The target is a NIPSNAP domain-containing protein from Micromonosporaceae, and the sequence used here may be just one domain of it. Its site takes in a stretch of β-strand, neighbouring helical surface and the loops around them. The binder is a nanobody (VHH) of 123 residues.

Target sequence: MITCVVHYTIDPEQIAAFERFAREWMRLVAKHGGVHHGYFLPAEGASDKAEALFSFESLAAYERYRALFGHDPEFVAADRIRDESKCVVRYERTFMRPLLPAG

Starting nanobody: QVQLQESGGGLVQAGSSLRLACAATGSISSIYSMGWYRQAPGKQRGMVAIILNNGNTNYADSVKGRFTISRDNAKNTVYLQMNSLKPEDTATYYCHAEISTRNGRTYVNAFYWGQGTQVTVSS

Residues are numbered sequentially along each chain, not by an antibody scheme. All structures and effects on binding described here come from computation, and none from experiment.

At the start, the nanobody's CDR3 lies along the target strand that runs from Val89 to Phe95, pairing with it through backbone hydrogen bonds. CDR2 meets the target's Gly70 and Val76, while framework residues reach its Arg80, Asp83, Glu84 and Lys86. Each step mutates the current lead, the best design so far, and is judged against it. The starting nanobody is the first lead.

The first step, T106I in CDR3, is predicted to impair binding. The binder's threonine rests against target Glu92 and Thr94, whereas isoleucine touches only Glu92. Further away, the salt bridge from binder Glu98 to target Arg82 disappears. A purely hydrocarbon side chain may suit this polar stretch of strand less well, though the lost bridge could matter too.

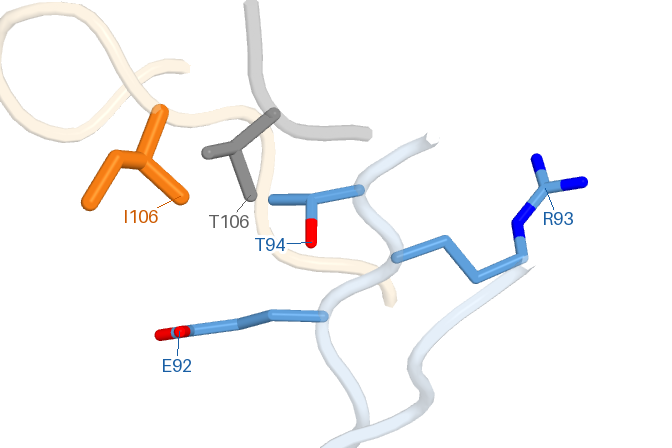
T106I beside target Glu92, Arg93 and Thr94, with the old side chain gray, the new one orange and target residues blue. Only one of the repeated predictions is pictured each time, with dashes for its possible hydrogen bonds; the text follows the consensus of the predictions, so the two can differ.

With N56Y+E98D, predicted affinity is lower. In CDR2, the new tyrosine lies against target His71 instead of Gly70. In CDR3, aspartate keeps the hydrogen bond that Glu98 makes to target Tyr91 but loses the salt bridge with Arg82. Being one carbon shorter, it plausibly cannot serve both partners, although this pair does not tell us which mutation is responsible.

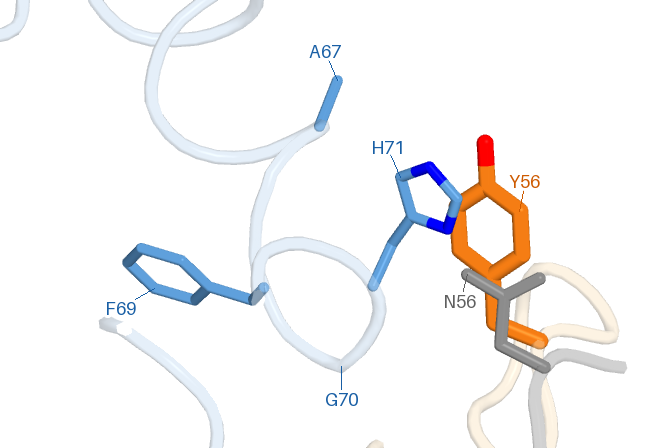
N56Y with target Phe69, Gly70 and His71.

N109S in CDR3 leaves predicted binding essentially unchanged. Serine gives up the asparagine's side-chain hydrogen bond to target Tyr91, yet still touches that residue and pairs with its backbone. The side-chain bond therefore seems dispensable. The starting design remains the current lead.

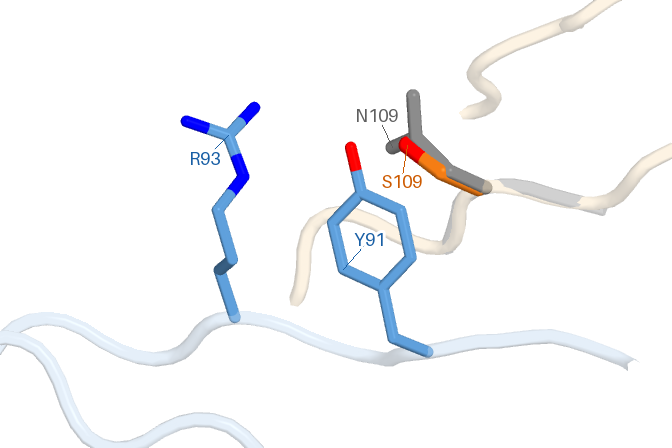
N109S near target Tyr91 and Arg93.

F111T, also in CDR3, is predicted to impair binding severely. The binder's Phe111 sits among target Arg82, Val88, Val89 and Tyr91 and forms a backbone hydrogen bond with Val89. With threonine, the nanobody cannot be placed reliably on the target, so there are no new contacts to interpret. A small, polar side chain probably leaves this largely hydrophobic patch uncovered.

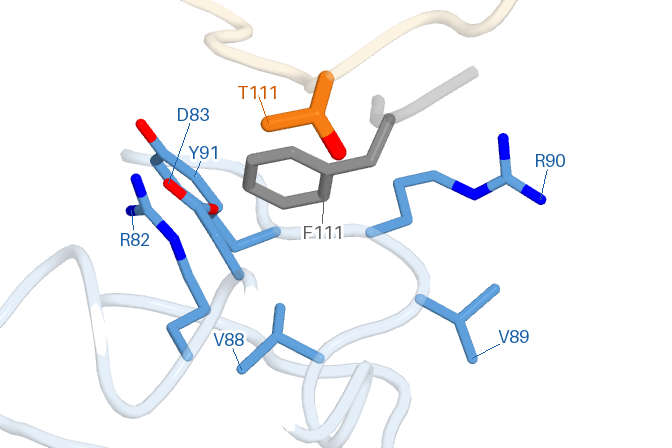
F111T among target Arg82, Val88, Val89 and Tyr91.

Predicted affinity is lower for L52F+N109M. At CDR2 position 52, phenylalanine contacts target Gly70 just as leucine does. Methionine, however, only grazes target Tyr91 and Arg93, and the backbone hydrogen bonds from binder residues 109 and 107 to those residues are gone. This suggests that CDR3 has loosened from the strand, though neither mutation is tested alone.

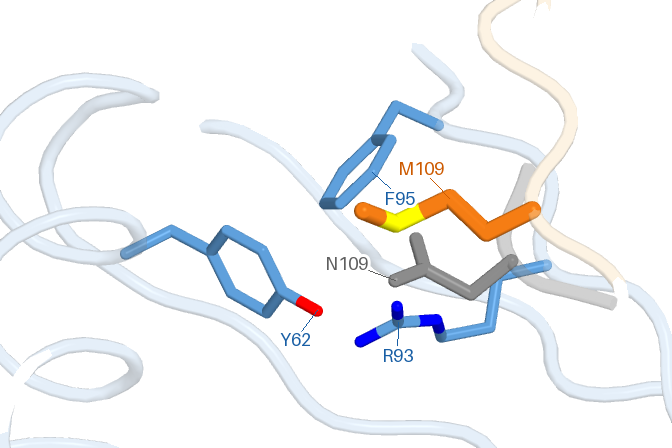
N109M near target Tyr62, Arg93 and Phe95, with the old binder laid onto the new pose.

The combination N109S+F111Y is predicted to impair binding. Serine behaves as it did on its own. Tyrosine keeps most of the phenylalanine's contacts and adds a hydrogen bond to target Arg82, but binder Glu98 loses its salt bridge to that same arginine. Since N109S alone is neutral, suspicion falls on the tyrosine, whose hydroxyl may compete with the glutamate.

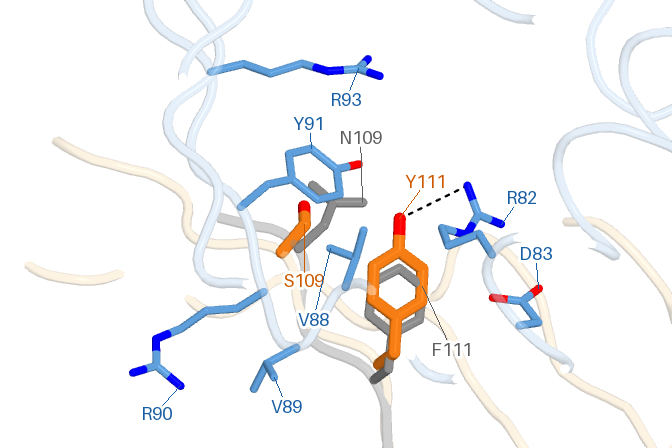
F111Y and N109S with target Arg82, Val88, Val89, Tyr91 and Arg93.

Y107D in CDR3 makes no appreciable difference to predicted affinity. The binder's tyrosine pairs with target Arg93 through the backbone, while aspartate loses that bond and just brushes Glu92. Binder Val108 gains contact with target Arg90, and binder Asn109 loses its side-chain bond to Tyr91. This end of the strand pairing appears to tolerate some rearrangement, but the mutation is not kept.

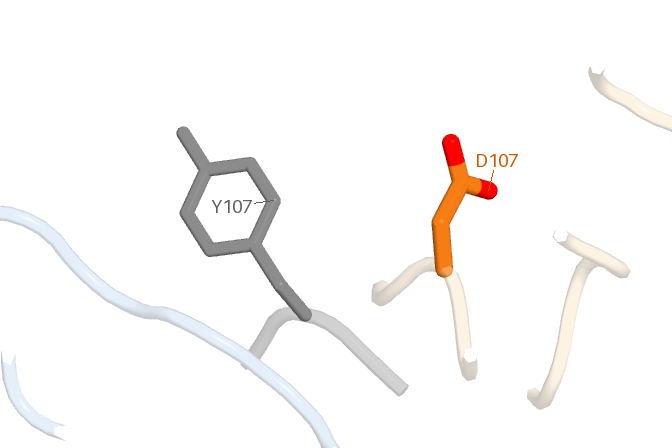
Y107D, with the old binder laid onto the new pose and no target residue close enough to draw.

In CDR1, Y32E also leaves predicted affinity about where it was. The tyrosine makes only glancing contact with target Arg66 and Phe69, and glutamate forms a salt bridge with Arg66. A new ion pair need not be a net gain, perhaps because charged groups must shed water to meet.

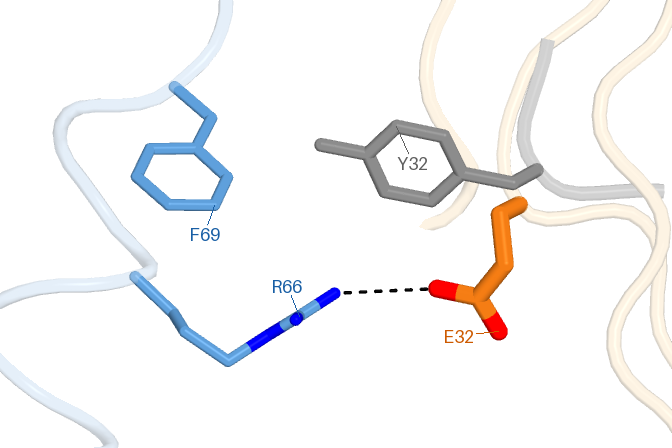
Y32E beside target Arg66 and Phe69.

Predicted binding holds steady with N58S in CDR2. Serine touches target Val76 as asparagine does, and binder Leu52 picks up contact with target Phe69. The modest contact with the valine apparently does not require an amide. The starting design is still the current lead.

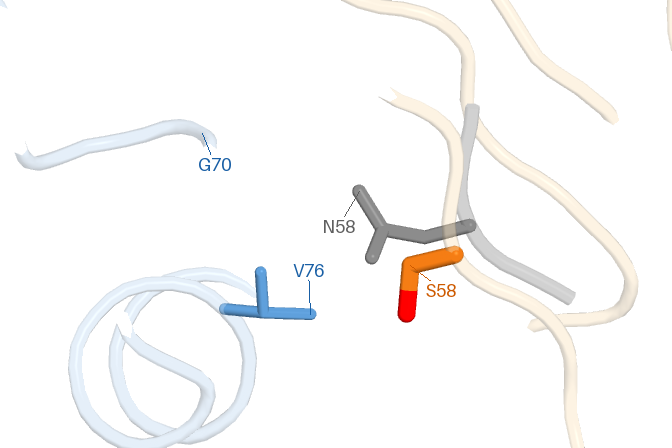
N58S near target Gly70 and Val76.

For F111S, predicted affinity is far lower. The phenylalanine's contacts with target Arg82, Val88, Val89 and Tyr91 give way to a complex with no dependable binding arrangement. Serine thus repeats the threonine result, strengthening the inference that this position needs substantial nonpolar bulk.

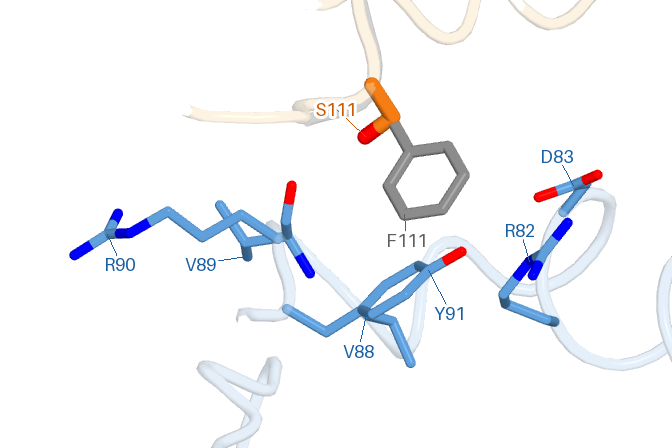
F111S among target Arg82, Val88, Val89 and Tyr91, with the variant laid onto the earlier design's pose.

F111L is predicted to improve binding. Leucine retains contact with target Arg82, Val88 and Val89, along with the backbone bond to Val89, but no longer touches Tyr91. Binder Thr106 also loses contact with target Glu92, and binder Asn109 loses its side-chain bond to Tyr91. These losses do not explain the gain. Possibly a branched aliphatic group fits beside the valines more comfortably than a flat ring does. This variant becomes the current lead.

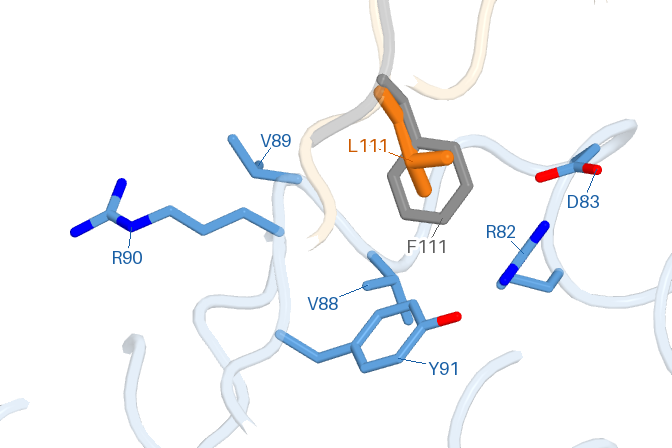
F111L among target Arg82, Val88, Val89 and Tyr91.

With S100E in CDR3, predicted affinity is higher. The binder's serine has no lasting contact with the target, whereas glutamate forms salt bridges with both Arg66 and Arg93. Its length and negative charge seem well matched to this basic spot, and it gives up no existing contact to get there. The current lead now carries F111L+S100E.

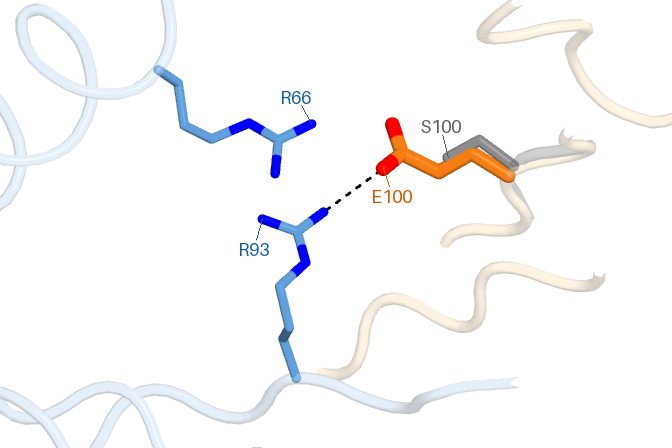
S100E with target Arg66 and Arg93.

L52T+L111Y is predicted to impair binding. In the current lead, binder Leu52 lies against target Phe69 and Gly70, but the smaller threonine scarcely reaches Gly70. Tyrosine at 111 again hydrogen-bonds to target Arg82, and again binder Glu98 loses its salt bridge there. The recurrence supports the idea of competition for the arginine, although the thinner CDR2 contact may share the cost.

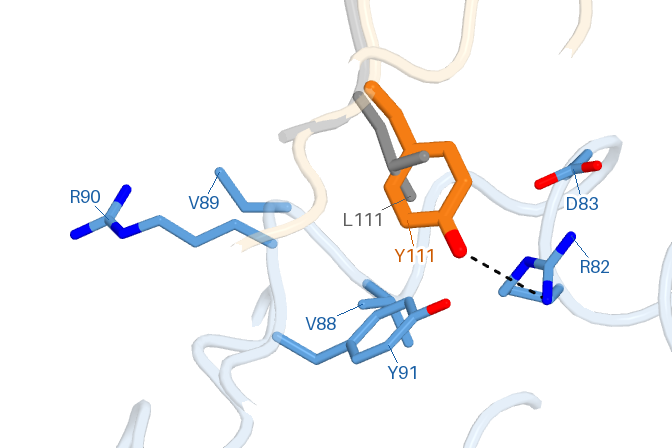
L111Y among target Arg82, Val88, Val89 and Tyr91.

Predicted affinity is much lower with N58R+N109W. Arginine loses the asparagine's contact with target Val76 and finds no stable partner. Tryptophan keeps the backbone bond to target Tyr91 and spreads over Arg82, Val88 and Arg90 as well. Meanwhile, the binder's framework Tyr37 loses its hold on target Asp83 and Glu84. One or both bulky residues may shift the nanobody, so that added local contact comes at a price elsewhere.

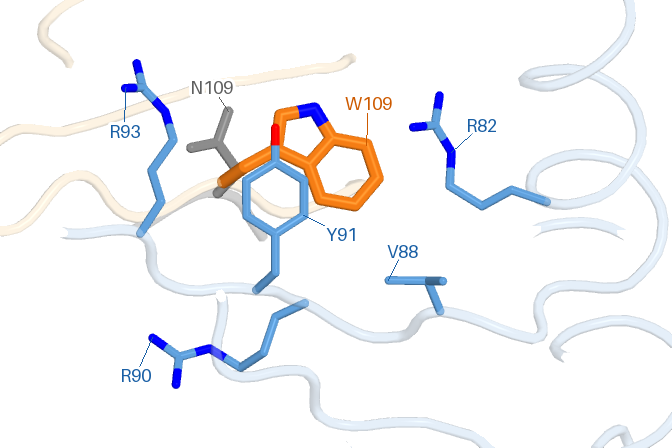
N109W with target Arg82, Val88, Arg90 and Tyr91.

N58T has little effect on predicted binding. Where asparagine rests on target Val76, threonine makes only faint contact with Val76 and Gly70. Together with the serine result, this suggests that small polar residues are roughly interchangeable here. The current lead is unchanged.

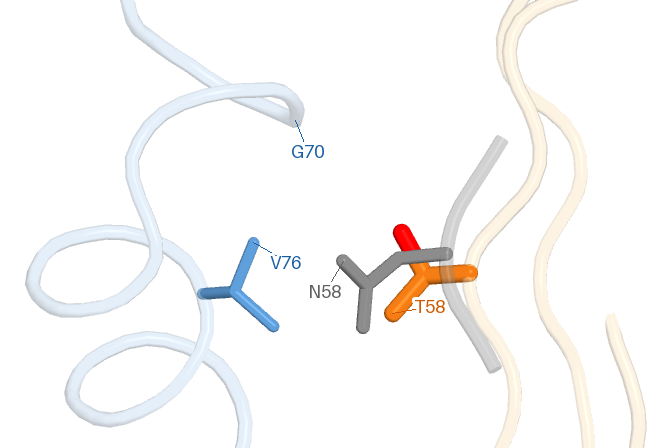
N58T near target Gly70 and Val76.

N109K is predicted to impair binding strongly. Lysine preserves the asparagine's backbone bond and contact with target Tyr91, and even adds a hydrogen bond to it. However, it brings a positive charge close to target Arg66 and Arg93, the pair that binder Glu100 engages. Repulsion is the likely explanation, since uncharged serine was tolerated at this position.

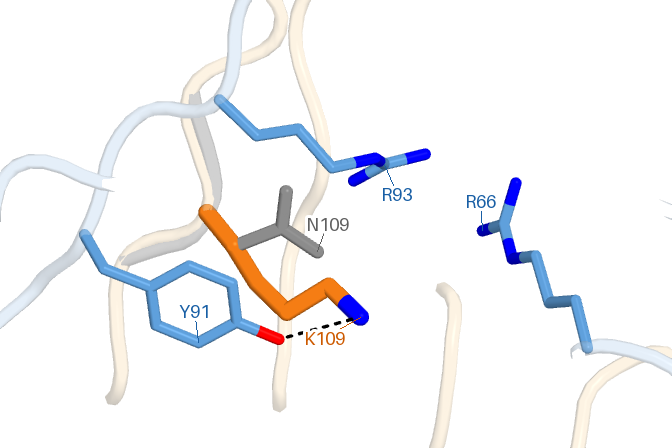
N109K near target Arg66, Tyr91 and Arg93.

Y32R+L52K gives a far lower predicted affinity. In the current lead, binder Tyr32 touches and hydrogen-bonds to target Arg66, and binder Leu52 meets Phe69 and Gly70. The replacements find different partners: arginine bridges to target Asp79 while sitting near the like-charged Arg82, and lysine bridges to target Asp83. Binder Tyr37 loses Asp83 and Glu84 and touches Lys86 instead. The nanobody seems to have shifted, with new salt bridges failing to repay the lost contacts, but the two mutations' shares cannot be separated.

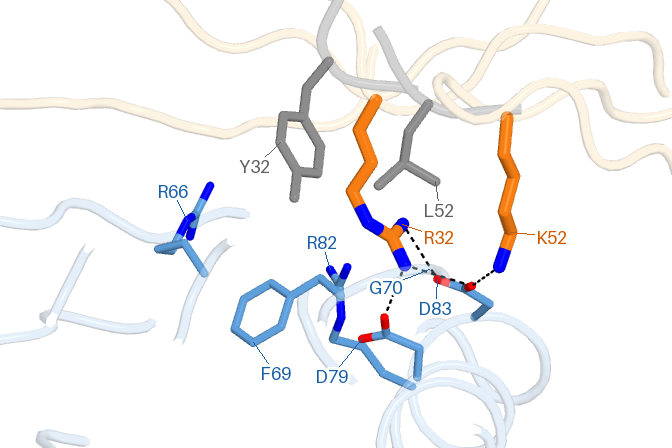
Y32R and L52K with target Arg66, Phe69, Gly70, Asp79, Arg82 and Asp83.

N54D+A110T is predicted to improve binding. In CDR2, Asn54 has no consistent partner, while aspartate hydrogen-bonds to target His71. Nearby, binder Asn56 and Asn58 gain hydrogen bonds to the backbone of target Gly70. In CDR3, alanine only skims target Val89 and Arg90, whereas threonine settles against Arg90. Some contacts are lost, including binder His96 with target Asp83. Either mutation or both could supply the gain, and both are carried forward.

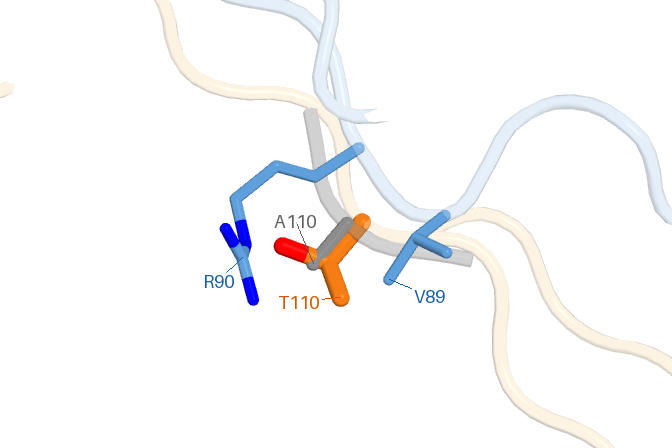
A110T beside target Val89 and Arg90.

The best design overall therefore carries N54D+S100E+A110T+F111L. Its predicted affinity is far higher than that of the starting nanobody, and its interface is modelled with confidence.

Final nanobody: QVQLQESGGGLVQAGSSLRLACAATGSISSIYSMGWYRQAPGKQRGMVAIILNDGNTNYADSVKGRFTISRDNAKNTVYLQMNSLKPEDTATYYCHAEIETRNGRTYVNTLYWGQGTQVTVSS

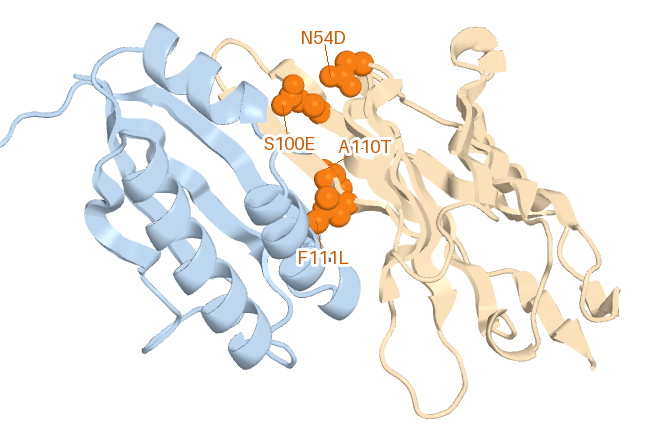
The whole final complex, with the target pale blue, the binder pale orange and the side chains that differ from the start shown as orange spheres.

For this target, the predictions favor a CDR3 that pairs with the strand at Val89, Tyr91 and Arg93, with a hydrophobic anchor at binder position 111 against target Arg82 and Val88. Leucine does best there and phenylalanine is workable. Serine and threonine fare very poorly, and both designs with tyrosine fall behind. Along the same strand, position 109 suits a small, neutral residue such as asparagine or serine, and position 106 prefers threonine to isoleucine.

They also favor well-placed acidic side chains facing the target's arginines: binder Glu100 for Arg66 and Arg93, and binder Glu98 for Arg82, a bridge lost in several designs with lower predicted affinity. Placement counts, since glutamate at position 32 brings no benefit. Around the target's Gly70 and His71, the favored CDR2 keeps Leu52 and offers short polar side chains at 54, 56 and 58, with Asp54 supported only in combination with Thr110. In the framework, binder Tyr37 should stay against target Asp83 and Glu84.

The predictions argue against small polar residues at the anchor, positive charge near the target's arginines, and bulky or charged replacements that gain a local contact while disturbing the rest of the interface.